Interviewer: The target is sterol carrier protein from Thermoprotei: MASLELMKKTAEIVNSDPKLKSQMKGPLYIQFQIEGEPPFYMEIAPDGTVKIVEGKHGSPAVTLIAKDEVMVGIIKGELDPVRAYLKGELKINGDIFIAQRIGSILSQIKGRL

The starting minibinder is: NWPISTSDIINVGLMPFIKKAKKLKDKPGFEFARRVIRKSLKKETKPFHIKQFESILDFVEEELAEL

Co-folded model of the target and the binder:
């Protein structure tokens, strides 16, 4: 699943970059539901360390739902997440402010994936 | 308590309003959203928020062109 592998790379970039890591302040759990694919979630520790865990978290702060190609495009910075949301290609359940924060991090690492 | 920040304006105000306007084909609603976005862009200095406002504006302009 391409989005899972890209999010693992995203986690590595954040964990190795103190400026990005400082923006991730946990504890936070962001659930990704890729249509027709096994789910995974991002676990952010209080110190900003990011881990990608396969499966569902019991109480995520926000759930992001999309097809794999949509999620891949968003992660790589090739698709505009705002427009995807407005078109219904990306669904957001829960704390939309957390989703915006993740979007900000992704925009800062555009071109490094 | 609803915080009043740029993120609140975008995520709580504009985004749900525009999704509803799209479902209803609400031309006056899109025209109002366009005015709000243009006014916000004149004051906004954060690049991430500017990009978000520009993305929303582009979407609104496209919808208006189809109505």
């Amino acid at each position: 699943m391409a989005s899972l592998e890209l999010m693992k790379k995203t986690a590595e970039i954040v964990n190795s970059d103190p400026k990005l890591k400082s923006q991730m302040k946990g504890p936070l759990y962001i659930q990704f539901q890729i249509e027709g694919e096994p789910p995974f979630y991002m676990e952010i520790a209080p110190d900003g360390t990011v881990k990608i865990v396969e499966g569902k978290h019991g109480s995520p702060a926000v759930t992001l739902i999309a097809k794999d190609e949509v999620m891949v495009g968003i992660i790589k910075g090739e698709l505009d997440p705002v427009r995807a949301y407005l078109k219904g290609e990306l669904k957001i359940n829960g704390d939309i402010f957390i989703a915006q924060r993740i979007g900000s991090i992704l925009s800062q690492i555009k071109g490094r994936l | 308590n609803w915080p009043i920040s740029t993120s609140d304006i975008i995520n709580v105000g504009l985004m749900p309003f525009i999704k509803k306007a799209k479902k209803l084909k609400d031309k006056p609603g899109f025209e109002f959203a366009r005015r709000v976005i243009r006014k916000s862009l004149k004051k906004e200095t954060k690049p991430f928020h500017i990009k978000q406002f520009e993305s929303i504006l582009d979407f609104v302009e496209e919808e208006l062109a189809e109505l």

Designer: All structures and outcomes here are computed predictions rather than measurements, and real binding may differ.

Interviewer: Give a verdict on binder substitutions I18→V and I56→R: tighter, looser, or the same?

Designer: Far looser, by prediction. In the starting binder, I18 in helix 1 rests on target L86, and I56 in helix 3 on target V82. The variant has no reliable placement, plausibly because arginine brings a charge onto a nonpolar patch. The start remains the incumbent, our best design so far.

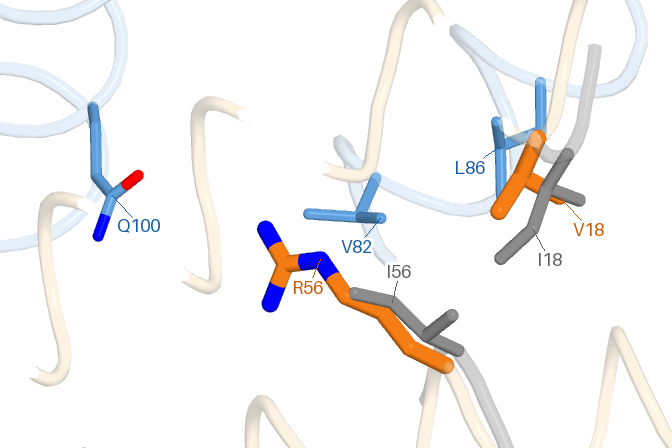
I56→R and I18→V near target V82, L86 and Q100, with old side chains gray, new ones orange and target residues blue. These views use one predicted model apiece and draw its polar contacts as dashes; the description keeps to bonds found in a majority of the models.

Interviewer: Following K19→S, S55→D and F59→D, how does the binder compare with the incumbent?

Designer: It is predicted to bind far worse, with no dependable pose. The original K19 and F59 lie against target Y85 and L86, while S55 hydrogen-bonds to target D80. The aspartates would probably repel D80 and cover L86 poorly.

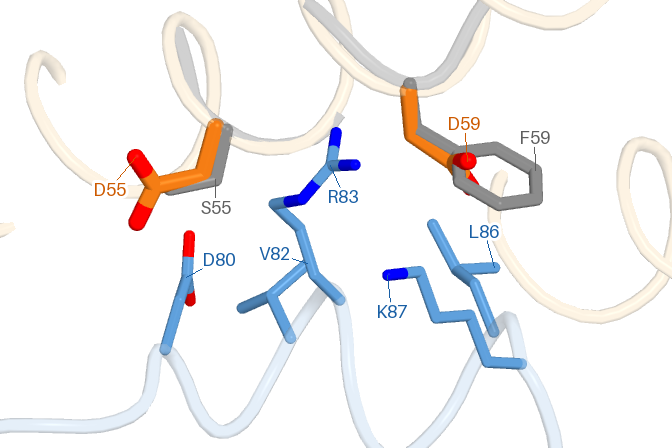
S55→D and F59→D, overlaid on the earlier pose, near target D80, V82, R83 and L86.

Interviewer: Consider M15→V, S55→D and E62→A. Do they raise, lower, or preserve binding?

Designer: They lower predicted binding sharply, leaving the docking uncertain. In the incumbent, M15 spans target V82, Y85 and L86, and E62 forms a salt bridge with target R83. Valine has less reach, alanine has no charge, and aspartate again confronts target D80. Any could contribute.

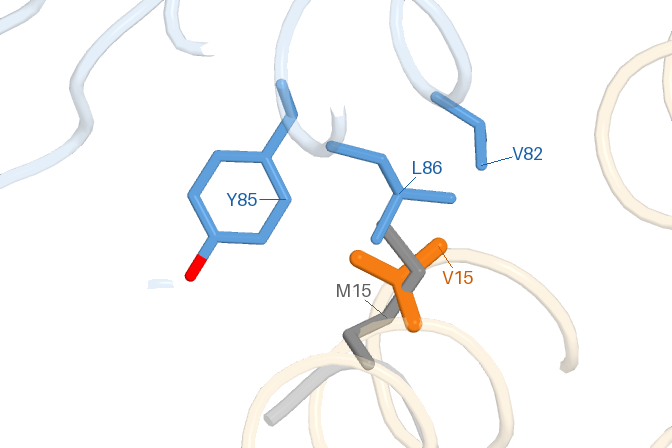
M15→V beside target V82, Y85 and L86.

Interviewer: Your verdict on K22→R and F59→V?

Designer: Tighter in the prediction, making this the incumbent. Binder K22 only grazes target L86, whereas R22 hydrogen-bonds to its backbone and leans on target K87 despite their like charges. The smaller V59 still contacts L86. The pose shifts, bringing binder W2 onto target M24 and K25 while binder S7 loses contacts, so neither substitution earns sole credit.

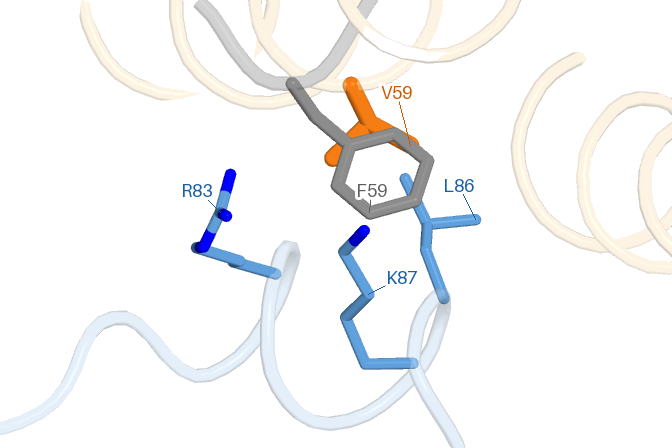
F59→V beside target R83, L86 and K87.

Interviewer: How does the binder compare after N1→Y, I9→L and R22→D?

Designer: It is expected to bind worse. None of the new residues holds a steady contact: position 9 leaves target F97, and position 22 leaves target L86 and K87. Position 1 has little to lose, but neighbouring W2 lets go too. Aspartate complements K87 in charge yet may be too short to reach it.

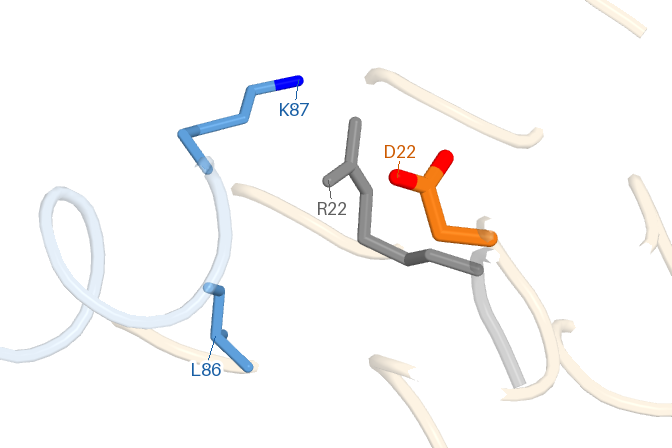
R22→D beside target L86 and K87.

Interviewer: Consider I9→L with I56→Y. What happens to binding?

Designer: Predicted binding falls steeply. Position 9 still meets target F97, and position 56 still meets target V82 and L86, so those contacts don't explain it. Binder R22 and E62 both lose target K87, perhaps because the bulky tyrosine disturbs the fit nearby.

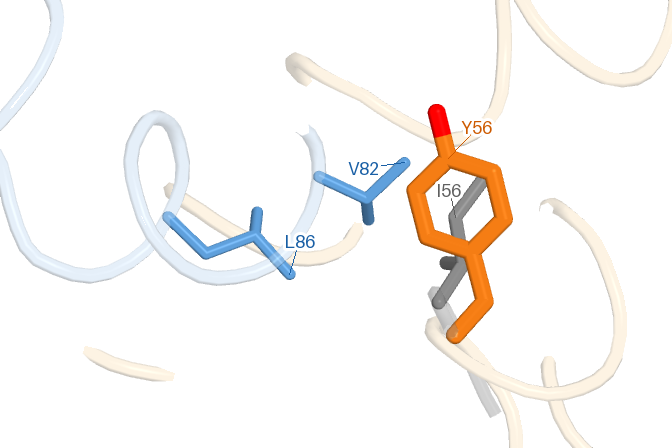
I56→Y beside target V82 and L86.

Interviewer: D8→N and E62→R: tighter, looser, or the same?

Designer: Far looser as modelled, without a trustworthy pose. The incumbent's D8 hydrogen-bonds to target Q100, and its E62 pairs with target R83 and K87. Asparagine can still hydrogen-bond, so the charge reversal facing those basic residues is the likelier cause.

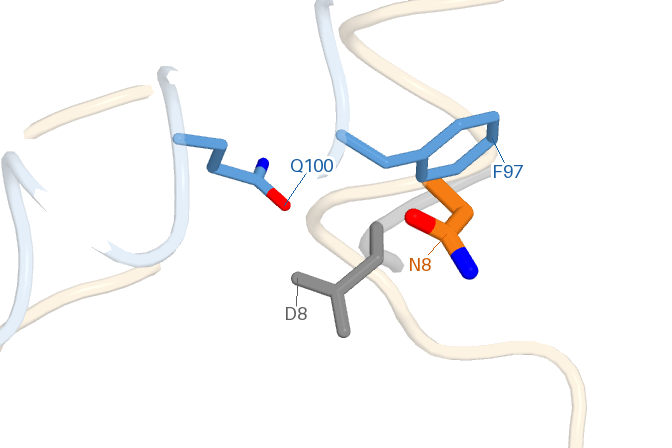
D8→N, overlaid on the earlier pose, near target F97 and Q100.

Interviewer: Following V12→I, I18→V and Q52→V, how does the variant compare?

Designer: It is predicted to bind better and becomes the incumbent. Position 12 stays on target I96 and F97, and position 18 on target L86. Position 52 trades a hydrogen bond with target Q100 for nonpolar contact with target V82, and binder W2 gains F97. Better hydrophobic packing may outweigh the lost hydrogen bonding, which includes binder D8's bond to Q100.

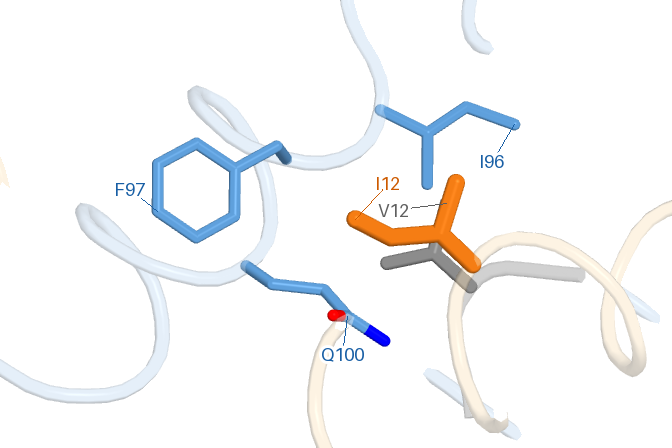
V12→I beside target I96, F97 and Q100.

Interviewer: Do P16→Y, V52→Y and S55→Y raise, lower, or preserve binding?

Designer: They lower it greatly in the prediction, and no convincing complex forms. The incumbent's P16 touches target I96, while V52 and S55 sit against target V82. Tyrosines probably crowd these close-fitting sites and disrupt the serine's bond to target D80.

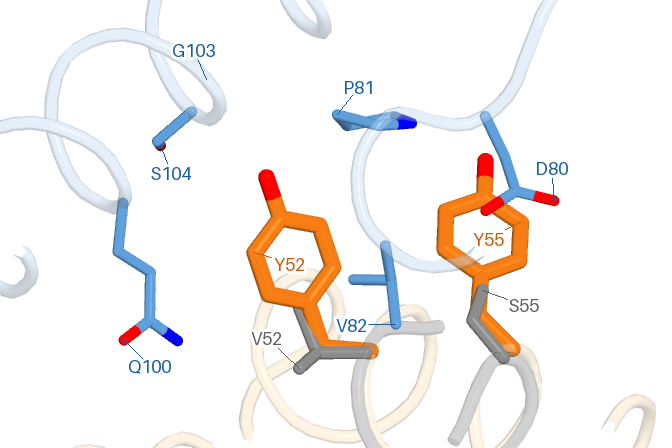
V52→Y and S55→Y near target D80, P81, V82 and Q100.

Interviewer: What is the verdict on M15→E and K19→R?

Designer: Looser, as computed. Binder M15 contacts target Y85, I96 and Q100. In a shifted pose, E15 meets target Y85 and L86, with a backbone hydrogen bond to Y85, but position 19 loses Y85 and binder W2 loses packing. A carboxylate seems a poor replacement for methionine on this largely nonpolar surface.

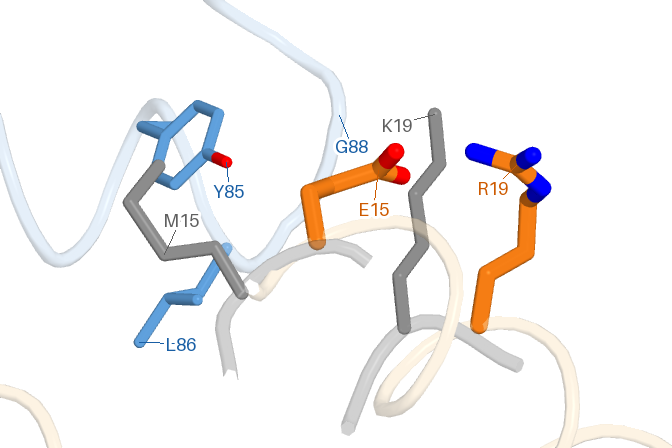
M15→E and K19→R near target Y85, L86 and G88, with the old binder overlaid on the new pose.

Interviewer: With P3→D and P16→I, how does binding compare?

Designer: It is modelled as better, and both substitutions carry forward. Loop position 3 only brushes target F97 and R101 either way, and position 16 stays on target I96. Elsewhere, binder D8 gains a salt bridge with R101, while binder W2 and M15 gain target I98 and V82, respectively. Removing a proline may steady helix 1, though this variant doesn't isolate that.

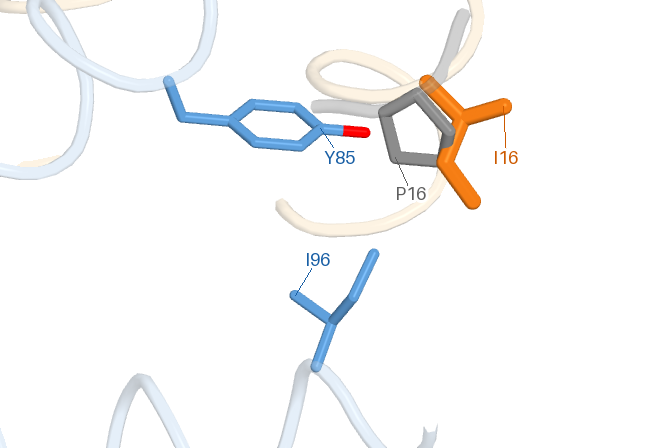
P16→I beside target Y85 and I96.

Interviewer: Consider N1→Y, W2→A and F48→T. Does binding rise, fall, or hold?

Designer: It is predicted to fall a long way. The incumbent's W2 nestles among target Q23, M24, K25, L28, F97, I98 and R101, and its F48 covers target Q100 and S104; N1 is marginal. None of the replacements keeps steady contact. Losing the aromatic rings, especially tryptophan's, probably leaves that surface uncovered.

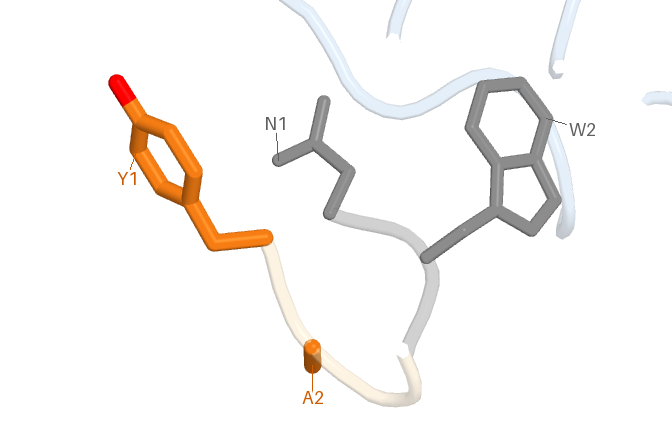
W2→A and N1→Y, with the old binder overlaid on the new pose and no target residue close enough to draw.

Interviewer: Tighter, looser, or the same with D8→E, V18→I and R22→K?

Designer: Looser, by prediction. E8 keeps the salt bridge with target R101, and I18 keeps target L86. K22 retains the backbone hydrogen bond but loses target K87, and binder W2 loses target Q23. Other contacts appear, so the cause is unclear.

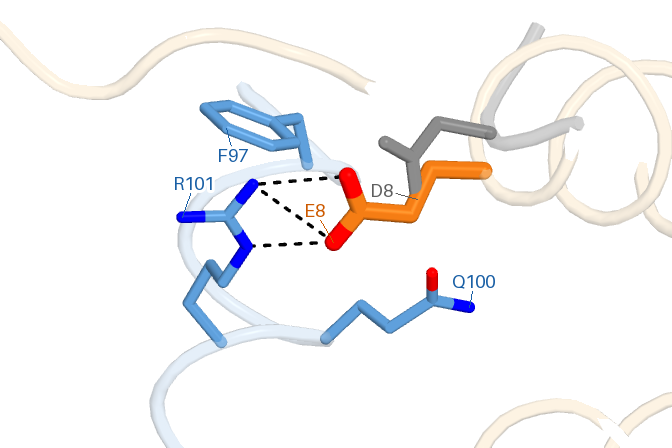
D8→E beside target F97, Q100 and R101.

Interviewer: Following I12→V and L24→N, how does the binder compare?

Designer: It is expected to bind comparably, and the incumbent stays. Valine touches target I96 and F97 just as isoleucine does, and binder position 24 has no steady target contact either way. This suggests that isoleucine's extra carbon contributes little to the earlier gain.

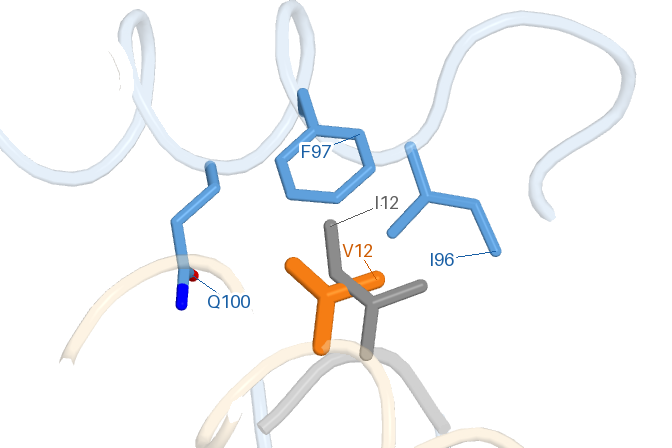
I12→V beside target I96, F97 and Q100.

Interviewer: Consider I4→V, I12→E and K19→I. What do they do to binding?

Designer: They lower computed binding. Position 4 keeps target F97, and position 19 keeps target Y85 while adding L86. Position 12 still lies against target I96 and F97, but now puts a charge on those nonpolar side chains, which is the likeliest cost.

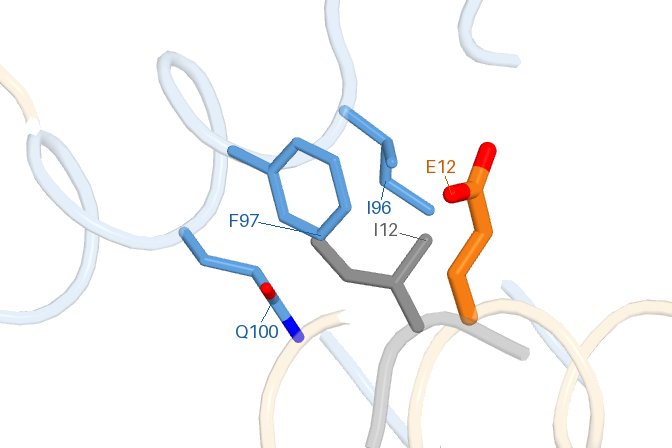
I12→E beside target I96, F97 and Q100.

Interviewer: Your verdict on I56→N and E62→D?

Designer: Much looser in the prediction. Binder I56 presses against target L86, which the polar N56 hardly reaches. The shorter D62 keeps the salt bridge with target R83 but loses target K87. Both lost packing and lost reach may matter.

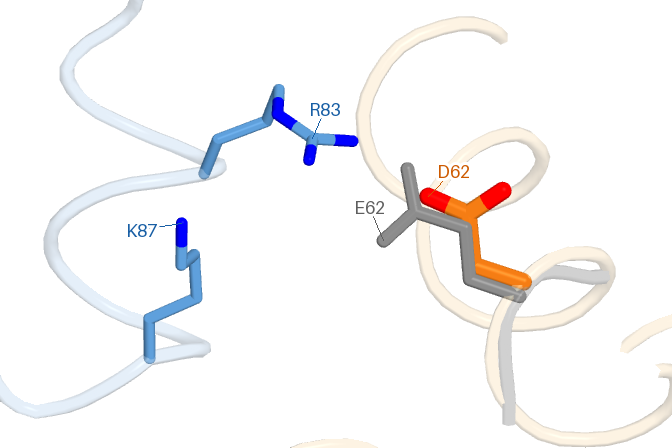
E62→D beside target R83 and K87.

Interviewer: After V52→T and S55→R, how does the variant compare?

Designer: It is predicted to bind worse. R55 replaces serine's hydrogen bond to target D80 with a salt bridge, but T52 only skims target V82, which binder M15 also loses. The new charge pair apparently cannot compensate for poorer packing.

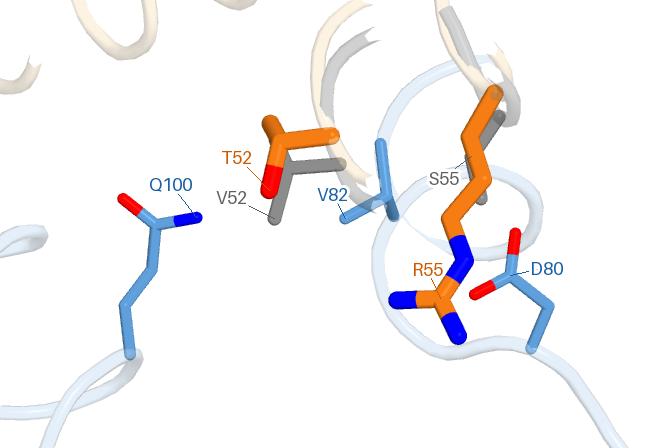
S55→R and V52→T beside target D80, V82 and Q100.

Interviewer: Which design is best overall?

Designer: The one carrying P3→D, V12→I, P16→I, I18→V, K22→R, Q52→V and F59→V. Its interface is confidently modelled, and it is predicted to bind far better than the start.

Its sequence is: NWDISTSDIINIGLMIFVKKARKLKDKPGFEFARRVIRKSLKKETKPFHIKVFESILDVVEEELAEL

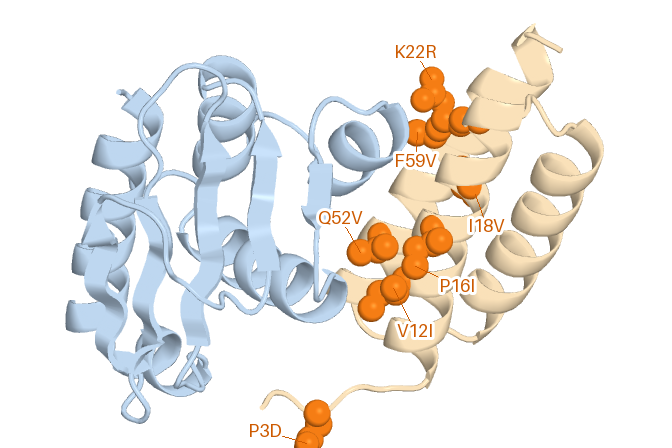
The whole final complex, with the target pale blue, the binder pale orange and side chains that differ from the start as orange spheres.

Interviewer: What does this target want from a binder?

Designer: The predictions favor covering two nonpolar patches. Around target I96, F97 and I98, they favor a tryptophan at binder position 2 and aliphatic residues at 4, 12 and 16, with F48 on nearby target Q100 and S104. Around target V82, Y85 and L86, they favor methionine at binder position 15 and compact hydrophobic residues at 18, 52, 56 and 59.

At the edges, they favor polar partners with suitable reach: binder D8 for target R101, R22 for the target L86 backbone, S55 and K51 for target D80, and E62 for target R83 and K87.

They disfavor charges at binder positions 12, 15 and 56, polar or bulky replacements at 52 and 56, acidic or large residues at 55, shortening or reversing the charge of E62, and stripping the aromatic rings at 2 and 48. Because the substitutions come in groups, each single-position preference remains an inference.